Client: An isoleucine on a target helix, touched by all three binding loops of my nanobody, marks this site. The target is an Immunity protein 35 domain-containing protein from an Armatimonadota bacterium.

Target sequence: MDETSPAVVGPVFRVTVPVTEKAAYDAVAEYLAHRTQHMELVIHQKPEFGLWIYYYQSAKYLRTHDISWALAGNGPILLDVTTGEAFLTGTAEPPAHYIAAYIRSRASKNGAVLGTDTMLGK

Starting nanobody: QVQLQESGGGLVQAGGSLRLSCAASGTISNILGMGWYRQAPGKEREFVATINRVGTTKYADSVKGRFTISRDNAKNTVYLQMNSLKPEDTAVYYCAVFKRDGGHELHIEIYWGQGTQVTVSS

A model of the two together, with the target as the first chain:
């Protein structure tokens, strides 16, 4: 049993379903602005298995390569497109670990989750 | 995975010096930099110093001129020389490693040591 690594933290906010790319991006950007005290960010969305995954980084780090400006432990935000719920990933493992764990946990909880076989079949 | 072994903490009188060490082992390719953070009781963890792959350093304003970060590349070890210590430097000091390991280009992994206590008595 590994209780020290629940898959994700949250939900930390929710977007009204049906989720559009604009509404999701705006909600993620707003959440991150608050959390980073309005740091200028680059945000990149990557879709996977009923999830929109938002990676983010300090724009200044990307321009300068000065690690002192970098966000680290900046696990992506996971947005579940079927529920509109958004979650934070942990920092102890790579993002892929948390993404896979989320997909497994959701399938286990409901059994009737829309698109379950597709999500597990990546 | 990166494992971090910290040492060098302890009790010292104000005005004294300590040197912290942190050795990184495990999967240590693609390390972007290493650094030190600290957390005093009842406060959030705060940045102290970083050093990148090529030796560029950055310091928090509160420690500039008193603390020096350095690195032994052959040993993947980072040091923090702390001089002119003040009671407000009392904290648990954490070693950190920043790494990019083949996932999304915006994500920077961070690995933490277990921390070493520094206590500066007046």
């Amino acid at each position: 049993m590994d209780e020290t690594s629940p898959a994700v933290v949250g939900p930390v906010f929710r977007v009204t379903v049906p989720v559009t790319e604009k509404a999701a991006y705006d909600a993620v950007a707003e959440y991150l602005a608050h959390r980073t005290q309005h740091m200028e960010l680059v945000i990149h969305q990557k879709p996977e298995f009923g999830l929109w995954i938002y990676y983010y980084q300090s724009a200044k780090y990307l321009r300068t390569h000065d690690i002192s400006w970098a966000l680290a432990g900046n696990g992506p935000i996971l947005l579940d497109v079927t529920t509109g719920e958004a979650f934070l990933t942990g920092t102890a493992e790579p993002p892929a670990h948390y993404i896979a764990a989320y997909i497994r946990s959701r399938a286990s909880k409901n059994g009737a989750v829309l698109g379950t076989d597709t999500m597990l079949g990546k | 995975q990166v494992q971090l072994q910290e040492s060098g903490g302890g009790l010292v009188q104000a005005g004294g010096s300590l040197r912290l060490s942190c050795a990184a082992s495990g999967t240590i390719s693609n390390i972007l930099g290493m650094g030190w953070y600290r957390q005093a009781p009842g406060k959030e963890r705060e940045f102290v110093a970083t050093i990148n792959r090529v030796g560029t350093t950055k310091y928090a304003d509160s420690v500039k001129g008193r603390f020096t970060i350095s690195r032994d590349n052959a040993k993947n070890t980072v040091y923090l020389q702390m001089n002119s210590l003040k009671p407000e430097d009392t904290a648990v000091y954490y070693c950190a490693v920043f790494k990019r390991d083949g996932g999304h280009e915006l994500h920077i992994e961070i690995y933490w040591g277990q921390g070493t206590q520094v206590t500066v008595s007046s």

Consultant: That is target I67. The binder's CDR3 also stretches from target H44 and Y55 to the loop around N74. Every structure and change in binding here is computed by modelling the interface, not measured. Numbering is sequential along each chain, with no antibody scheme.

Client: What do H104L, L106Y and I110E do in the binder's CDR3?

Consultant: H104 rests on target H44 and Y55, and I110 on A72. L106 nestles among target V42, H44, Y55, Y56, Q57 and L62. The variant ranks far worse. No reliable pose emerges, so the cause is unclear.

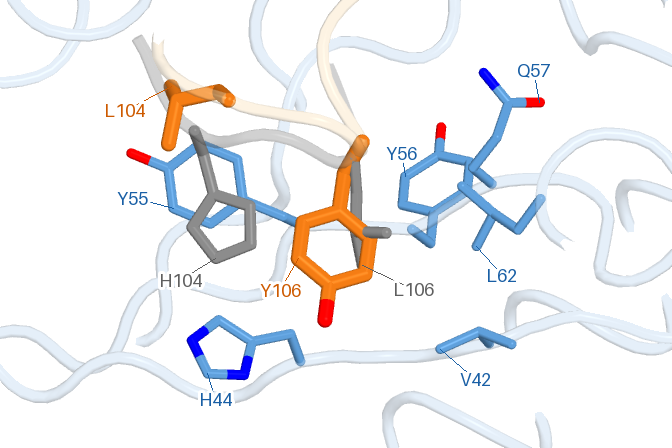
L106Y and H104L near target H44, Y55 and L62, with old side chains gray, new ones orange and target residues blue. These views use one predicted model apiece and draw its polar contacts as dashes; some don't hold up in repeat predictions, and the text doesn't count them.

Client: And H107T with I108V?

Consultant: H107 hydrogen-bonds to target N74 and touches P95. I108 lies against Y61 and A72, its backbone bonding to G73 and N74. The pair is predicted to be tolerated, with little change, and is not kept. Threonine only grazes the target, while valine loses Y61 but retains A72 and the backbone bonds, which may matter more.

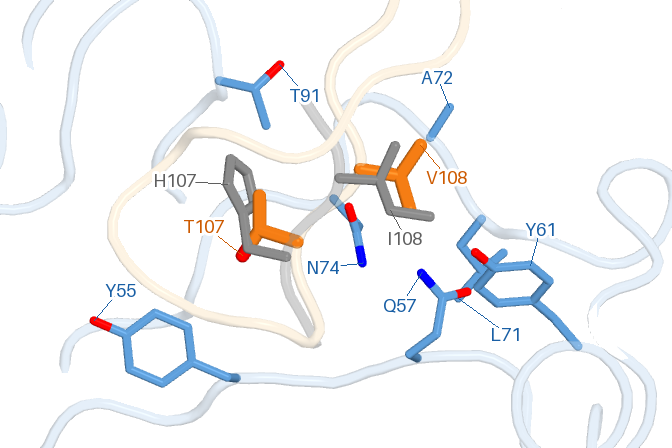
I108V and H107T near target Y61, A72, N74 and T91.

Client: What about T50L, N52Q and L106P?

Consultant: In CDR2, T50 touches target I67 and N52 has no steady partner. L106 bonds through its backbone to Q57 and N74. Predicted affinity falls sharply, and no dependable pose remains. Proline lacks a backbone NH and could disrupt that bonding, though the other replacements may contribute.

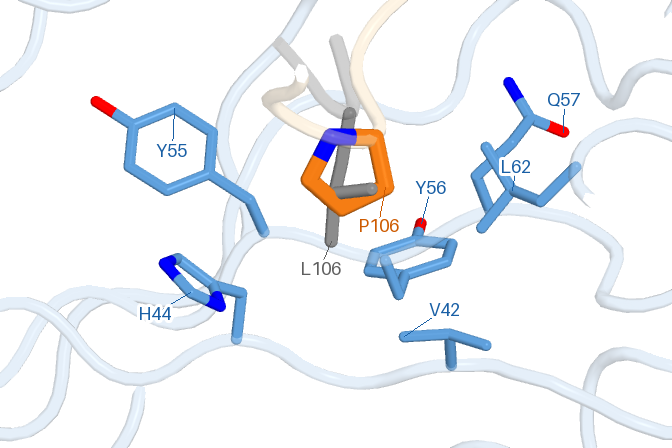
L106P among target Y55, Y56, Q57 and L62.

Client: Suppose H104G accompanies L106M?

Consultant: Both original residues lean on target H44 and Y55. This variant underperforms in silico. Its placement is uncertain, but glycine may cost packing and loosen the loop.

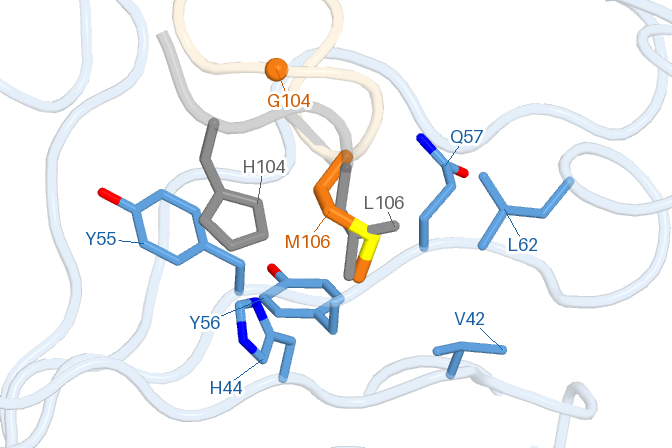
L106M and H104G near target V42, H44 and Y55.

Client: How do G103Y, H107T and E109Q fare?

Consultant: G103 has no steady contact, H107 bonds to target N74, and E109 skims P94. Together the replacements are predicted to be advantageous, making this the best design so far. The pose shifts: Y103 lies on target P94 and P95, and Q109 on T91. Binder N52 reaches I67, R100 bonds to Y61, and the I110 backbone bonds to T91. Aromatic rings pack well on prolines, so tyrosine plausibly helps, but its share is not isolated.

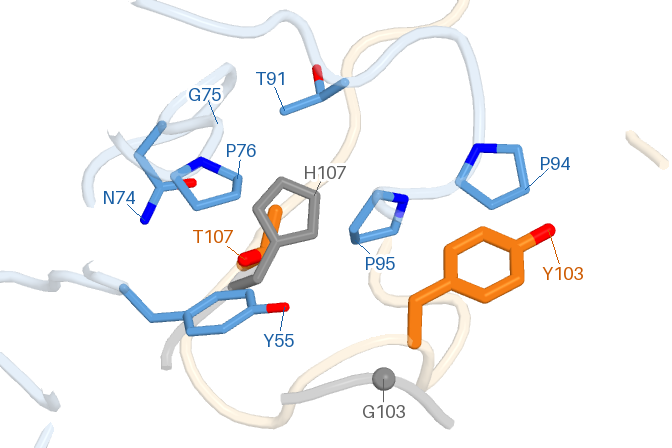
H107T and G103Y near target N74, T91, P94 and P95.

Client: From there, what of N52S, Y103D and I108V?

Consultant: N52 touches target I67, Y103 covers the prolines, and I108 meets Y61 and A72. The result ranks worse. Serine loses I67, valine loses Y61, and aspartate hardly reaches P95. Lost packing probably outweighs a new salt bridge from binder K58 to target D66.

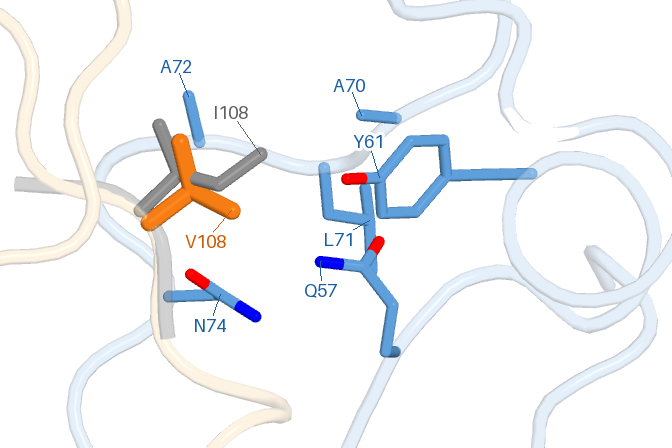
I108V near target Y61, A72 and N74.

Client: And L32F, Y103I and Y111W?

Consultant: L32, in CDR1, contacts target I67, Y103 sits on the prolines, and Y111 has no steady partner. The combination is predicted to be severely damaging. Without a trustworthy pose, crowding near I67 and removal of the tyrosine ring are only possible explanations.

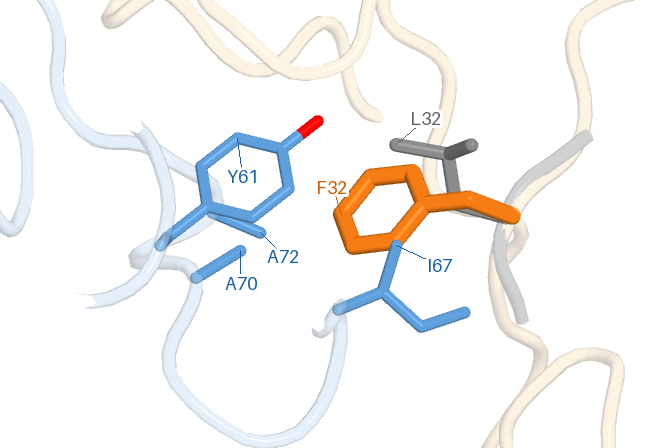
L32F near target Y61 and I67, with the variant laid onto the earlier design's pose.

Client: What happens with V54D and I108V?

Consultant: V54, in CDR2, makes no lasting contact, while I108 touches target Y61 and A72. Predicted affinity rises, and this becomes the best design so far. D54 finds no partner, and V108 retains A72 and its backbone bonds. Binder T50 now packs on I67, and N52 meets D66 and bonds to the I67 backbone, although L32's packing and R100's bond fade. CDR2 may be better seated, but neither replacement alone can take the credit.

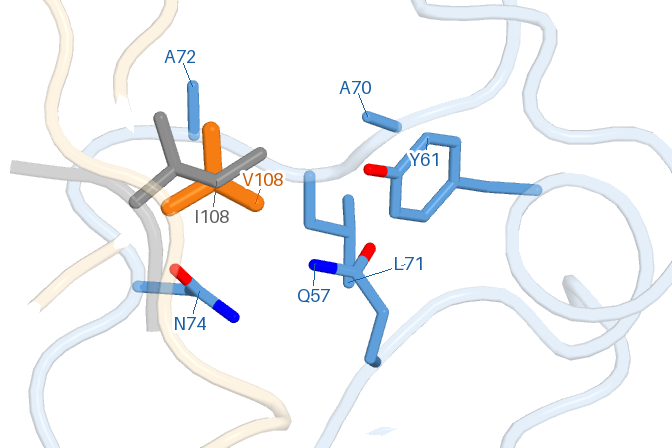
I108V beside target Y61, L71, A72 and N74.

Client: How about L32F, L106Y and Q109W?

Consultant: L32 now only brushes target Y61 and I67, L106 fills its pocket, and Q109 bonds to the T91 backbone. The variant underperforms badly in silico. F32 packs on Y61 and I67, Y106 adds V42 and H44, and W109 meets P94. However, the T91 bond and binder N52's contacts disappear, suggesting that the added bulk displaces useful interactions.

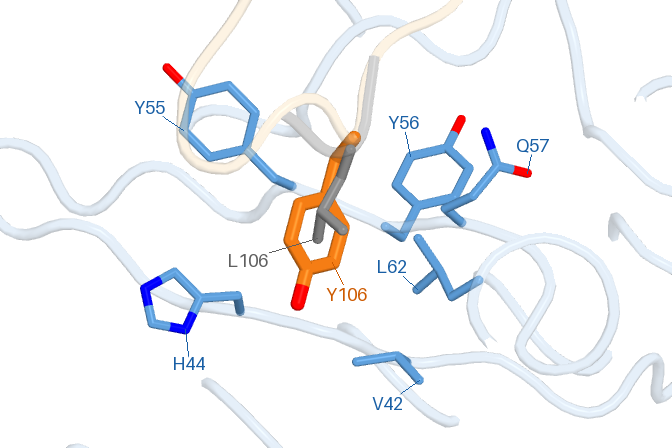
L106Y among target V42, H44, Y55 and L62.

Client: And T107M with I110F?

Consultant: T107 rests against target T91, and I110 against A72. Predicted affinity drops steeply. Methionine trades T91 for Y55, P76 and P95, while phenylalanine stays on A72. These contacts do not explain so large a loss.

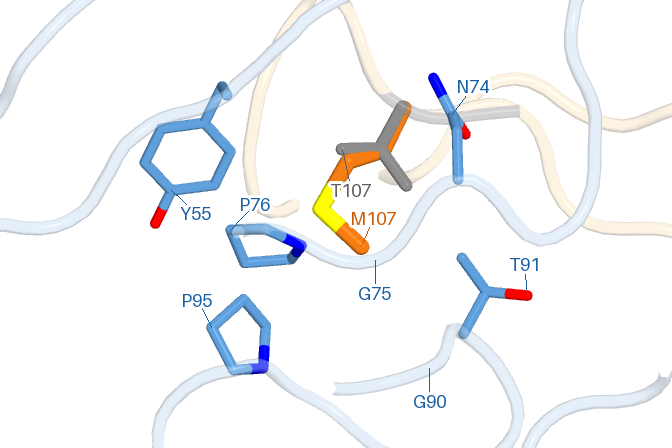
T107M near target Y55, P76, T91 and P95.

Client: What do E105R and I110R bring?

Consultant: E105 has no steady partner, and I110 touches target A72. This variant outperforms in silico and takes over as the best design so far. R110 keeps A72 and forms a salt bridge with target E3, plausibly because arginine combines a nonpolar stem with a charged tip. R105 makes no steady contact, though its charge could contribute.

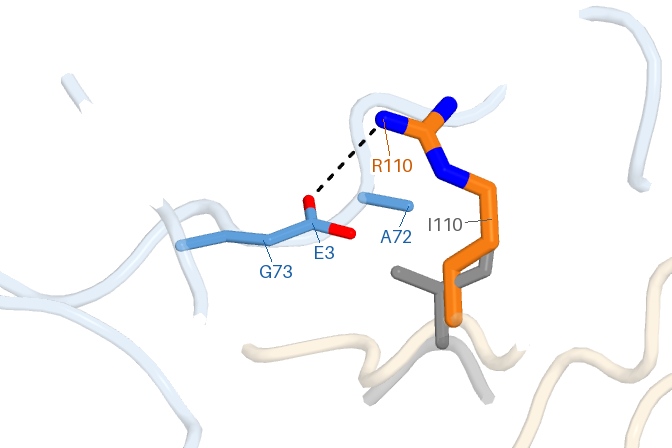
I110R near target E3, A72 and G73.

Client: What about G33M, K58N and D101H?

Consultant: G33 grazes target I67, K58 hydrogen-bonds to S68, and D101 has no regular contact. The ranking is much worse, with no reliable pose. Methionine might crowd I67, or asparagine might fall short of S68.

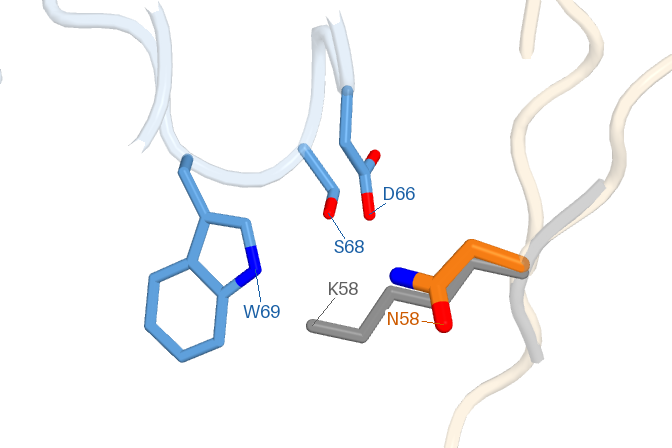
K58N near target D66, S68 and W69, with the variant laid onto the earlier design's pose.

Client: And L106V with Q109M?

Consultant: L106 packs against target Y55, Y56, Q57 and L62, while Q109 touches T91 and bonds to its backbone. The pair is predicted to be highly damaging. Valine keeps its backbone bonds but packs only on Y55, methionine loses the T91 bond, and binder Y103 leaves the prolines. An underfilled pocket and a missing polar contact are both plausible causes.

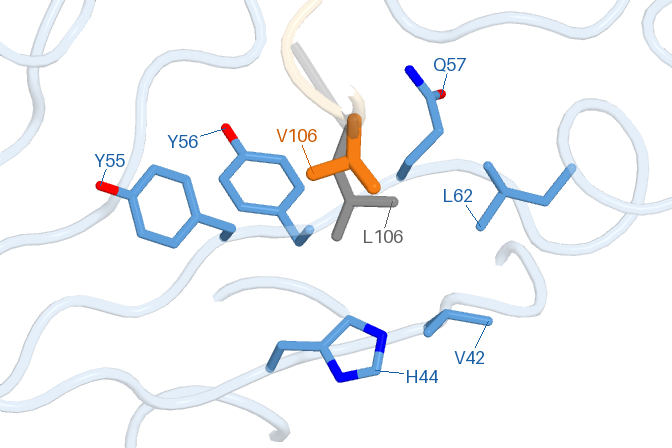
L106V among target Y55, Y56, Q57 and L62.

Client: How does F98W with L106F compare?

Consultant: F98 spans target I67 and A72, and L106 occupies the pocket by Y55. Predicted affinity is essentially unchanged, and neither replacement is kept. W98 loses A72, while F106 adds V42 and H44. The pocket apparently accepts a ring, though a gain and a loss could be cancelling.

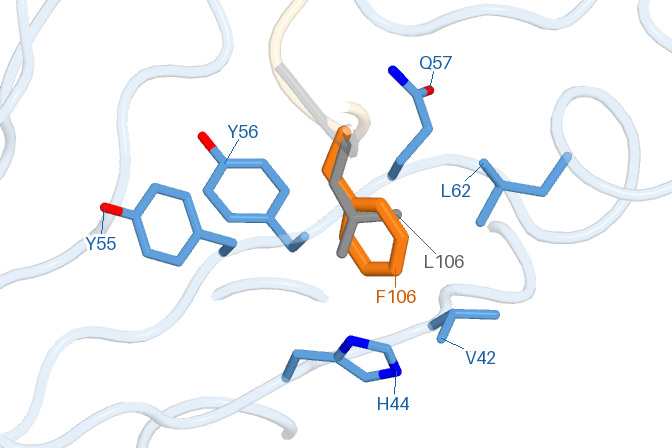
L106F among target V42, H44, Y55 and L62.

Client: What of L106I with V108G?

Consultant: L106 and V108 both bond through their backbones to target N74, and V108 also packs on A72. This variant ranks far worse, and no credible pose is found. Isoleucine's branching near the backbone may fit poorly, or glycine may leave the segment too flexible.

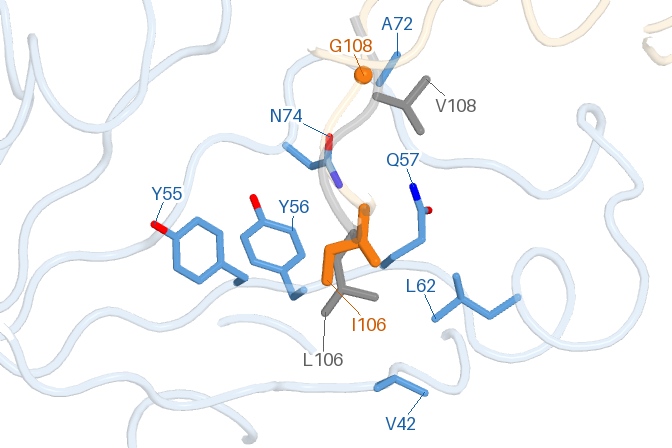
L106I and V108G near target Y55, Q57, A72 and N74.

Client: Which design comes out best overall?

Consultant: The one carrying V54D, G103Y, E105R, H107T, I108V, E109Q and I110R. It ranks far better than the start, with a confidently predicted interface.

Final nanobody: QVQLQESGGGLVQAGGSLRLSCAASGTISNILGMGWYRQAPGKEREFVATINRDGTTKYADSVKGRFTISRDNAKNTVYLQMNSLKPEDTAVYYCAVFKRDGYHRLTVQRYWGQGTQVTVSS

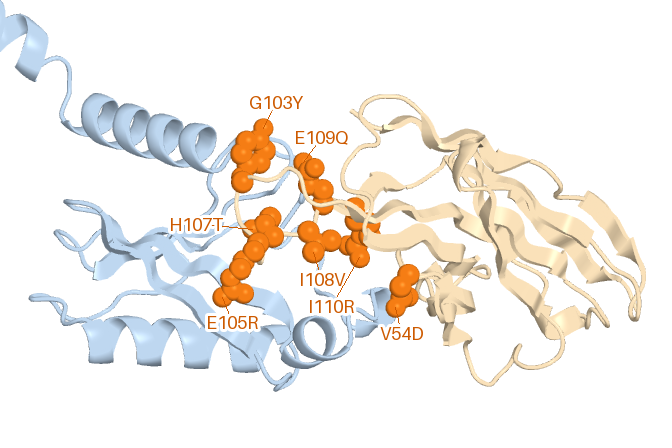
The whole final complex, with the target pale blue, the binder pale orange and side chains that differ from the start as orange spheres.

Client: So what does this target want from a binder?

Consultant: The predictions favor a CDR3 whose backbone bonds to target Q57, G73 and N74. Binder 106 suits leucine, or possibly phenylalanine, in the pocket by Y55, and 108 suits valine or isoleucine over A72. Around them, the favored residues are tyrosine at 103 on the prolines, histidine at 104 against H44, glutamine at 109 bonding to T91, and arginine at 110 reaching E3. Binder T50, N52, K58 and F98 hold the stretch from target D66 to S68.

The predictions argue against proline or beta-branched residues at 106, glycine at 104 or 108, losing the ring at 103, and added bulk at 32 or 33. Each of these appears only alongside other replacements, so the cautions are inferences.